The target is a cyclophilin TM1367-like domain-containing protein from Chloroflexota.

Target sequence: MNQHKIKIKIGKIEIQGNMNGCETSIKLLDLLPIIAKVNTWGHEIYFPVGLGKEVEPNSSDIVESGSLAYWPPGDAFCIFYGKTPASTSTEIRAASPVTLLGNVLGDETVFKDVSSGEEITLERSS

Starting antibody Fv, numbered sequentially along each chain: VH: QVQLVQSGSEVKKPGASVTVSCKASGYNFTDFYMHWVRQAPGQGLEWIGWISPSNGDTNYGQKFEDRVSMTRETSISTAYMELRSLRSDDTAVYYCLTLIARYNYFFDYWGQGTLVTVSS VL: DIQMTQSPSTLSASVGDRVTITCRASQTVDDLLAWYQQKPGKAPNILIYKATNLENGVPARFSGGGSGTEFTLTISGLQPDDFATYYCQQSFDAPWTFGQGTKVEIK

All structures and binding outcomes here are computed predictions, not measurements.

The first design is heavy-chain p.Trp50Asn + p.Asn55Asp + p.Tyr105Arg. In CDR-H2, Trp50 rests against target Arg93 and Asn55 grazes target Asp61, while Tyr105 in CDR-H3 has no lasting target contact. Computed binding goes down sharply, so the starting antibody remains the current lead. The model cannot place the variant reliably. Removing an aromatic face from Arg93 and adding an acid near Asp61 could both hurt.

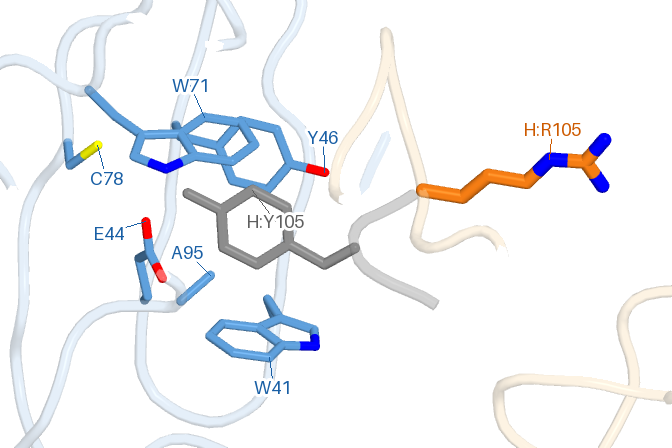
Heavy-chain p.Tyr105Arg laid onto the earlier pose, with the old side chain gray, the new one orange, and target residues including Trp41, Tyr46 and Trp71 blue. Dashes in these pictures mark polar contacts in a single prediction; the description keeps to bonds found in a majority of the models.

The next design is heavy-chain p.Ala101Leu, in CDR-H3, where the alanine touches target Trp71. It is far more likely to bind, by the model, and becomes the current lead. Leu101 reaches both Trp41 and Trp71 on the target's strands, probably filling hydrophobic space that a methyl group leaves open. Elsewhere, light-chain Lys50 gains a hydrogen bond to target Asn39, and light-chain Asp93 a salt bridge with target Lys83.

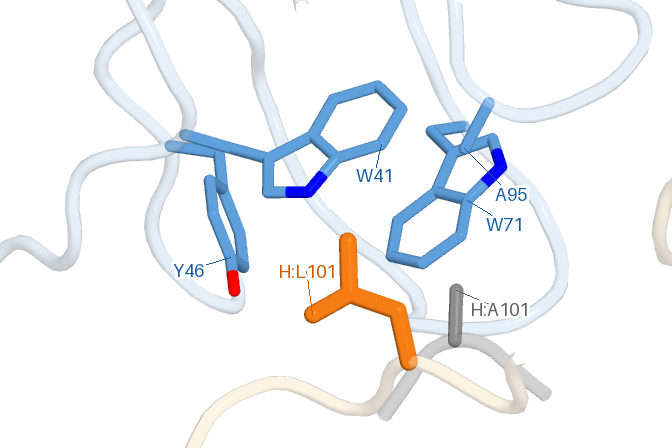
Heavy-chain p.Ala101Leu with target Trp41, Tyr46, Trp71 and Ala95.

Heavy-chain p.Asn104Gly + light-chain p.Asp30Arg replaces a CDR-H3 asparagine that brushes target Asn39 and a CDR-L1 aspartate hydrogen-bonded to target His43. The pair is predicted to impair binding greatly and is dropped. Gly104 skims target Asn39 and Tyr46, while Arg30 bonds to target Tyr81 and the Lys112 backbone. Light-chain Phe92 now meets His43, but heavy-chain Tyr33 loses its packing against target Asp61, and light-chain Lys50 its bond to Asn39. A looser loop or the longer, oppositely charged arginine may shift the fit.

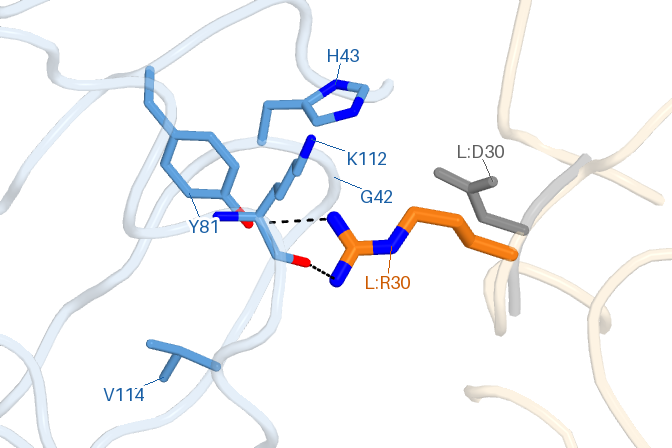
Light-chain p.Asp30Arg with target His43, Tyr81 and Lys112.

Heavy-chain p.Leu101Val shortens the side chain lying against target Trp41 and Trp71. Computed binding goes down, and leucine stays. Valine, like alanine, contacts only Trp71. Since all three are nonpolar, the likely advantage of leucine is its reach to the second ring.

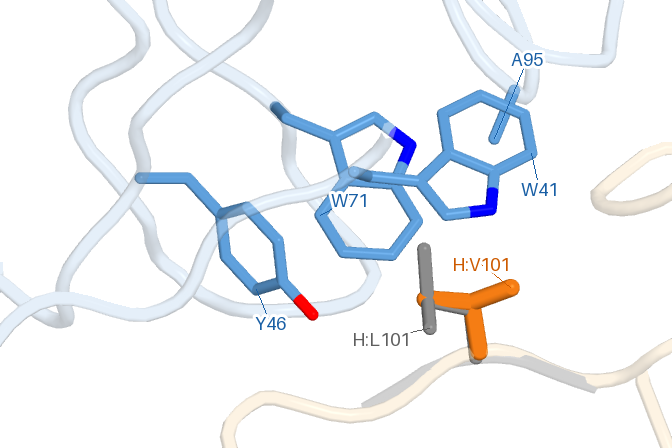
Heavy-chain p.Leu101Val with target Trp41, Tyr46, Trp71 and Ala95.

Next comes heavy-chain p.Asp57Tyr + p.Asn59Thr + p.Tyr103Gln. In CDR-H2, Asp57 forms a salt bridge with target Arg93, though near the like-charged target Asp61, and Asn59 touches target Thr88. Tyr103 in CDR-H3 lies across target Lys37, Phe47 and Pro48, with hydrogen bonds to Lys37 and Asn39 of the target. This design is much less likely to bind, by the model, and is set aside. No dependable pose emerges, but losing a charge pair and a broad aromatic contact together is a plausible cause.

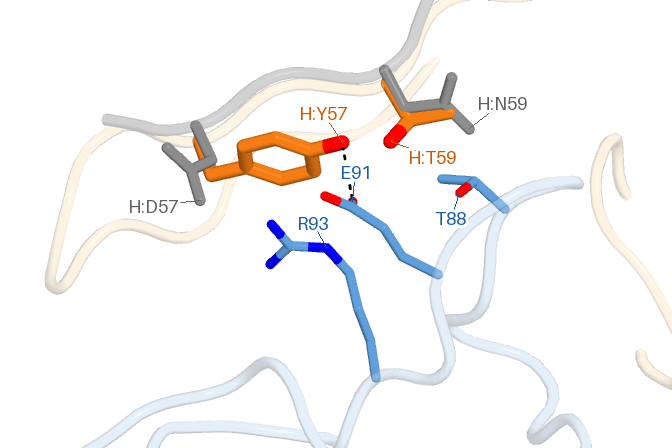
Heavy-chain p.Asp57Tyr + p.Asn59Thr with target Thr88, Glu91 and Arg93.

Light-chain p.Phe92Tyr adds a hydroxyl to a CDR-L3 ring with no consistent target contact. Computed binding is essentially unchanged, and the current lead keeps phenylalanine. Tyr92 only brushes target His43, apparently too lightly to matter.

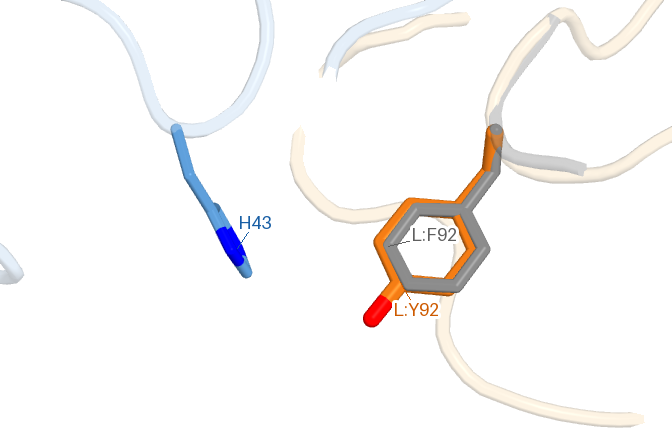
Light-chain p.Phe92Tyr with target His43.

Light-chain p.Leu32Gln alters a CDR-L1 residue that sits against Gly42 and Pro85 in the target's loops. The design is about as likely to bind as the current lead, by the model, and is not adopted. Gln32 touches the same residues only faintly, which suggests that leucine's hydrophobic contact contributes little.

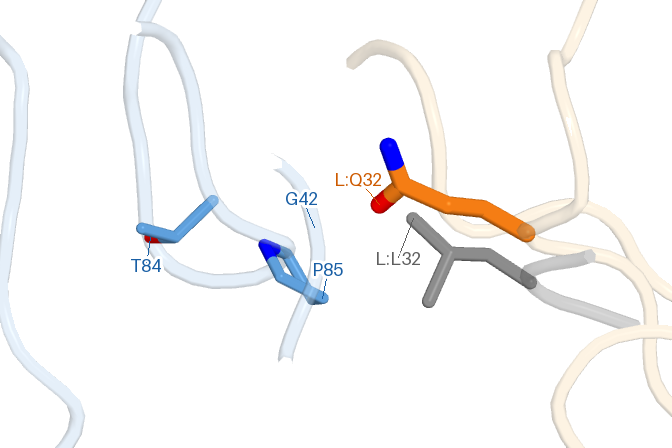
Light-chain p.Leu32Gln with target Gly42, Thr84 and Pro85.

Heavy-chain p.Trp50Gln + p.Leu101Phe + light-chain p.Leu32Tyr involves three target patches: Thr88 and Arg93 under Trp50, Trp41 and Trp71 under Leu101, and Gly42 and Pro85 under Leu32. Computed binding falls steeply, and the current lead stands. With the pose uncertain, new contacts cannot be read. The added rings may crowd the interface, or the lost tryptophan may be responsible, as is also possible in the first design.

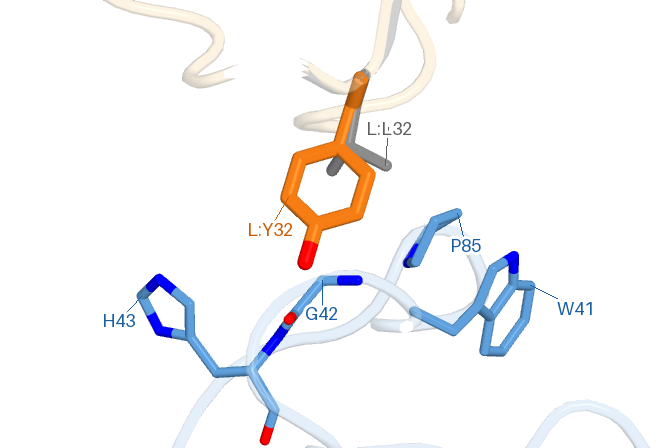
Light-chain p.Leu32Tyr laid onto the earlier pose, with target Trp41, Gly42, His43 and Pro85.

The following design is heavy-chain p.Asp57Asn + p.Arg102Lys + light-chain p.Leu32Thr. Asp57 pairs with target Arg93, the backbone of Arg102 in CDR-H3 bonds to target Tyr46, and Leu32 meets target Gly42 and Pro85. The swaps are predicted to impair binding severely and are discarded. The model finds no convincing arrangement. Neutralizing Asp57 is a reasonable suspect, since asparagine keeps the shape but cannot form a salt bridge, though that swap is not isolated.

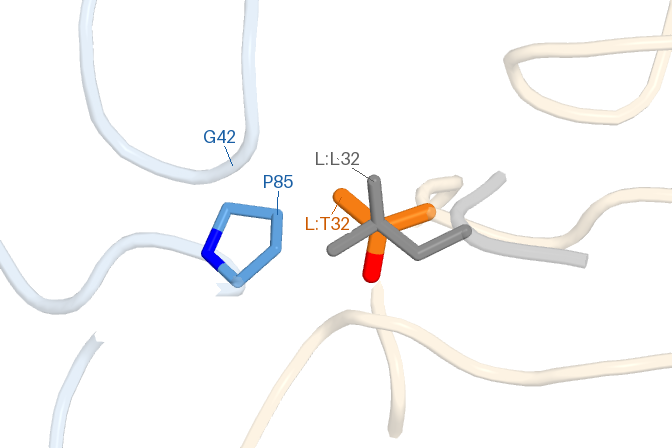
Light-chain p.Leu32Thr with target Gly42 and Pro85.

Heavy-chain p.Arg102Leu + light-chain p.Trp96Leu changes the arginine whose backbone bonds to target Tyr46, and a CDR-L3 tryptophan that lies against target Pro85 and bonds to its backbone. Computed binding goes far down, and neither swap is kept. Leu102 contacts target Trp41, Tyr46 and Trp71, and the heavy-chain Tyr103 backbone picks up a bond to Tyr46. However, heavy-chain Leu101 loses Trp71, Leu96 makes no stable contact, and packing is also lost at target Thr88 and Gly42. Leu102 may simply displace its neighbour, while Leu96 lacks tryptophan's reach and hydrogen-bond donor.

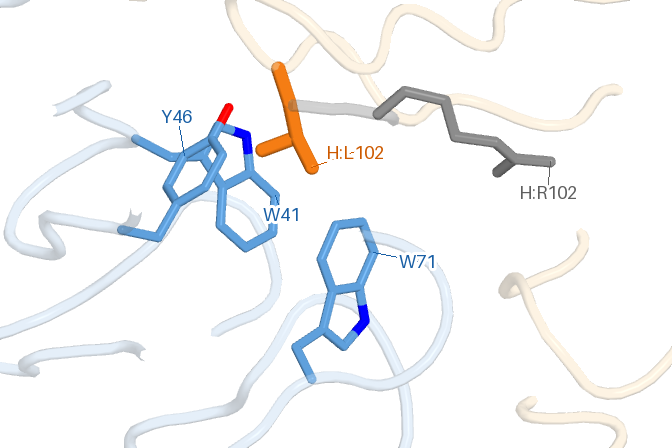
Heavy-chain p.Arg102Leu with target Trp41, Tyr46 and Trp71, the old binder laid onto the new pose.

In heavy-chain p.Asn104Pro + p.Phe107Ser + light-chain p.Leu32Gln, the outgoing Asn104 grazes target Asn39, Phe107 in CDR-H3 has no regular target partner, and Leu32 touches target Gly42 and Pro85. The combination is predicted to improve binding and becomes the current lead. The contacts do not explain why: Pro104 and Gln32 only skim the same partners, and Ser107 has none. Because the glutamine swap is neutral alone, the gain probably involves CDR-H3, perhaps through proline restricting the loop's shape.

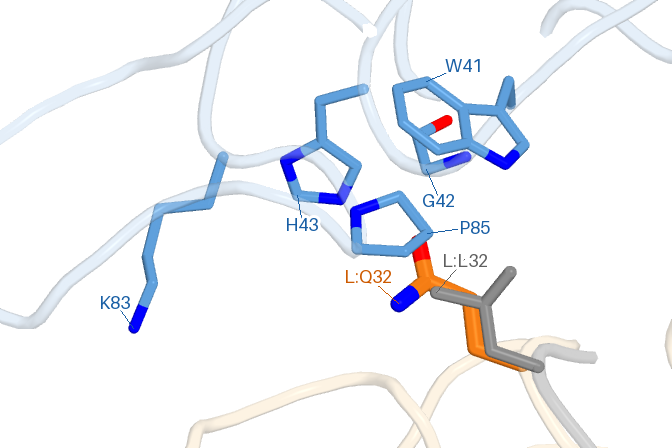
Light-chain p.Leu32Gln with target Trp41, Gly42, His43, Lys83 and Pro85.

Heavy-chain p.Leu99Val + p.Arg102Asp changes two CDR-H3 residues, neither of which steadily touches the target in the current lead. Computed binding goes up, and both swaps are carried forward. The new residues make no persistent contact either, although heavy-chain Tyr33 now presses against target Arg93. The effect seems indirect, possibly through loop shape or charge, and cannot be assigned to one swap.

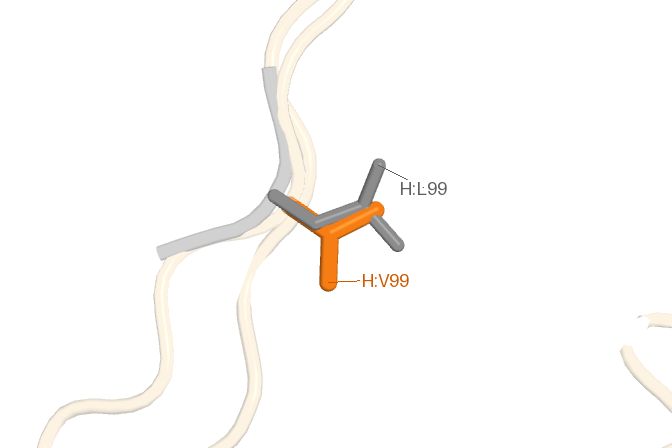
Heavy-chain p.Leu99Val, with no target residue near enough to be drawn.

Heavy-chain p.Asp31Asn + p.Phe32Tyr + p.Tyr33Phe makes three conservative swaps in CDR-H1. Asp31 touches target Pro73 and bonds through its backbone to target Ser96, and Phe32 leans on target Trp71. Tyr33 lies against target Asp61, Ala86 and Arg93, hydrogen-bonding to both charged residues. By the model, this design is far less likely to bind, and the current lead holds. There is no trustworthy pose to inspect. Loss of the Tyr33 hydroxyl is a likely contributor, since phenylalanine cannot supply its bonds.

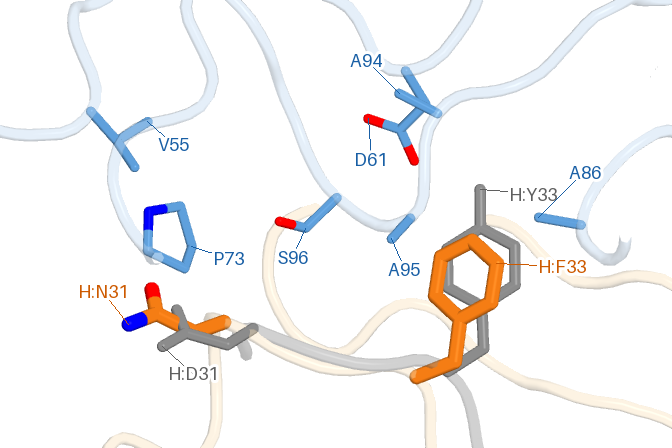
Heavy-chain p.Asp31Asn + p.Tyr33Phe with target Asp61, Pro73, Ala86 and Ser96.

Next is heavy-chain p.Pro104Gly + light-chain p.Gln32Asp + p.Ala94Leu. The Pro104 backbone now bonds to target Asn39, Gln32 sits against target Gly42, and Ala94 in CDR-L3 has no firm contact. Computed binding drops heavily, and the design is left behind. Asp32 bonds to the Gly42 backbone and Leu94 skims target Pro85, Ala86 and Ser87, but Gly104 only grazes Asn39. Heavy-chain Leu101 also loses target Trp41, and heavy-chain Tyr103 loses target Lys37. These losses cluster in CDR-H3, consistent with glycine loosening that loop.

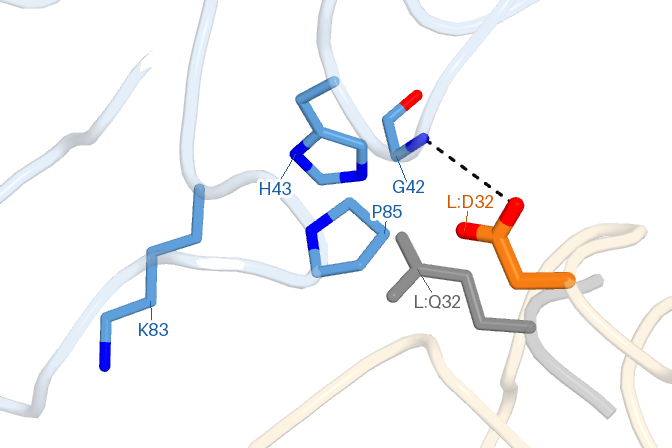
Light-chain p.Gln32Asp with target Gly42, His43, Lys83 and Pro85.

Heavy-chain p.Phe32Trp + p.Pro104Asn + light-chain p.Phe92Tyr replaces a ring against target Trp71, the proline bonded to target Asn39, and a ring lightly touching target His43. The swaps are predicted to impair binding strongly and are not retained. Trp32 covers target Trp71 and Pro73, Tyr92 brushes target Lys83, and Asn104 has no stable partner. The heavy-chain Tyr103 backbone takes over the Asn39 bond, while heavy-chain Tyr33 loses its packing against target Arg93. The light-chain swap is neutral alone in an earlier lead, so the bulkier ring or missing proline is the likelier cause.

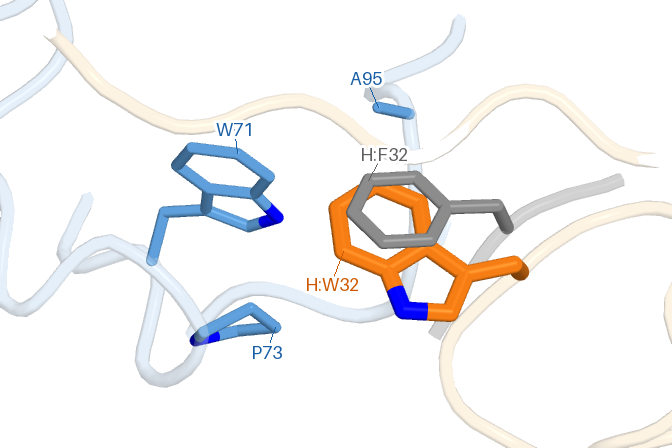
Heavy-chain p.Phe32Trp with target Trp71, Pro73 and Ala95.

Another design is heavy-chain p.Tyr33Asp + p.Tyr103Arg + light-chain p.Ser91Arg. Tyr33 engages target Asp61, Ala86 and Arg93, Tyr103 spans target Lys37, Asn39, Tyr46 and Pro48, and Ser91 in CDR-L3 just reaches target Pro85. It is much less likely to bind, by the model, leaving the current lead in place. Its pose is unresolved. Two well-connected rings are gone, and their replacements would probably face like charges at target Asp61 and Lys37.

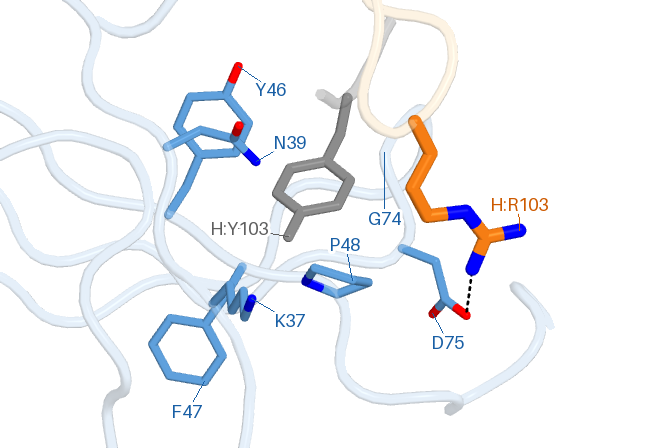
Heavy-chain p.Tyr103Arg with target Lys37, Asn39, Tyr46 and Pro48.

Heavy-chain p.Tyr33Arg + p.Ser54Arg changes the tyrosine bonded to target Asp61 and Arg93, and a CDR-H2 serine resting on target Pro97. Computed binding goes down by a wide margin, and the swaps are rejected. Arg54 keeps the Pro97 contact. Arg33 forms a salt bridge with Asp61, touches target Ala86 and bonds to the backbones of target Ala94 and Ala95. It also sits close to the positive Arg93, and heavy-chain Ser52 loses its bond to Asp61. Neutral tyrosine may suit this site because it can bond to both opposite charges while repelling neither.

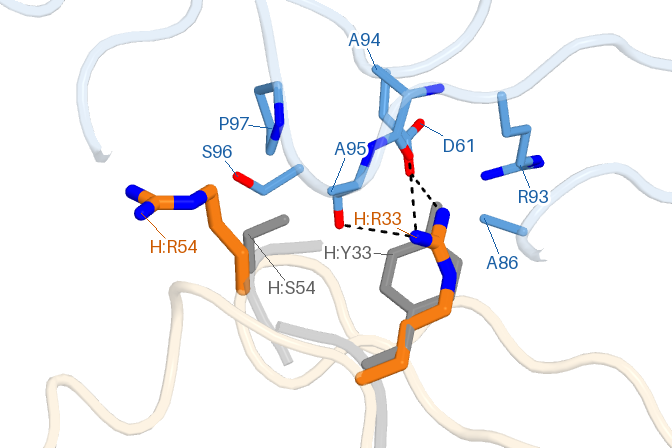
Heavy-chain p.Tyr33Arg + p.Ser54Arg with target Asp61, Arg93, Ala94, Ala95 and Pro97.

The best design overall is heavy-chain p.Leu99Val + p.Ala101Leu + p.Arg102Asp + p.Asn104Pro + p.Phe107Ser + light-chain p.Leu32Gln. Its interface is confidently modelled, and it is predicted to be far more likely to bind than the starting antibody.

Final sequence: VH: QVQLVQSGSEVKKPGASVTVSCKASGYNFTDFYMHWVRQAPGQGLEWIGWISPSNGDTNYGQKFEDRVSMTRETSISTAYMELRSLRSDDTAVYYCLTVILDYPYFSDYWGQGTLVTVSS VL: DIQMTQSPSTLSASVGDRVTITCRASQTVDDQLAWYQQKPGKAPNILIYKATNLENGVPARFSGGGSGTEFTLTISGLQPDDFATYYCQQSFDAPWTFGQGTKVEIK

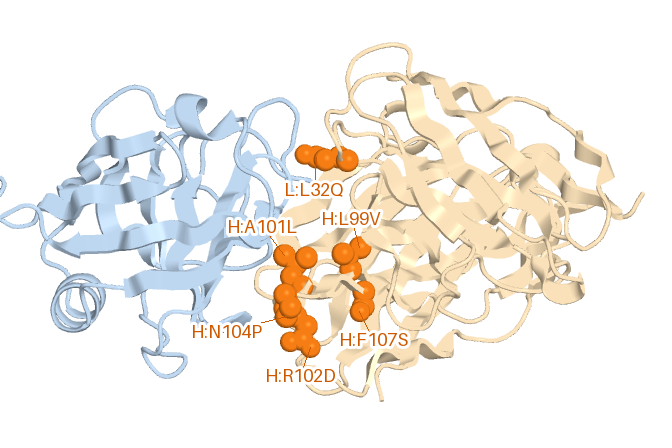
The final complex, with the target pale blue, the binder pale orange and side chains that differ from the start as orange spheres.

Against this target, the predictions favor a hydrophobic side chain at heavy-chain 101 long enough to reach both target Trp41 and Trp71. Leucine over alanine or valine is the one preference shown by single swaps; the others are inferred from contacts and combined swaps. Around target Asp61 and Arg93, the models favor heavy-chain Tyr33 and Ser52 as neutral hydrogen-bonding partners, heavy-chain Trp50 as an aromatic face and heavy-chain Asp57 as a counter-charge to the arginine. Along the strands bearing target Lys37, Asn39 and Pro48, they favor an aromatic heavy-chain Tyr103 followed by a rigid Pro104.

On the light chain, the favored pattern is Trp96 against target Pro85, Lys50 bonding to target Asn39, Thr40 and Ser116, and the acids Asp30 and Asp93 facing target His43 and Lys83. Light-chain 32 accepts leucine or glutamine, and light-chain 92 phenylalanine or tyrosine. The predictions argue against a charge at heavy-chain 33, glycine at heavy-chain 104, removing the contacting aromatic rings, and adding new contacts at the expense of established ones.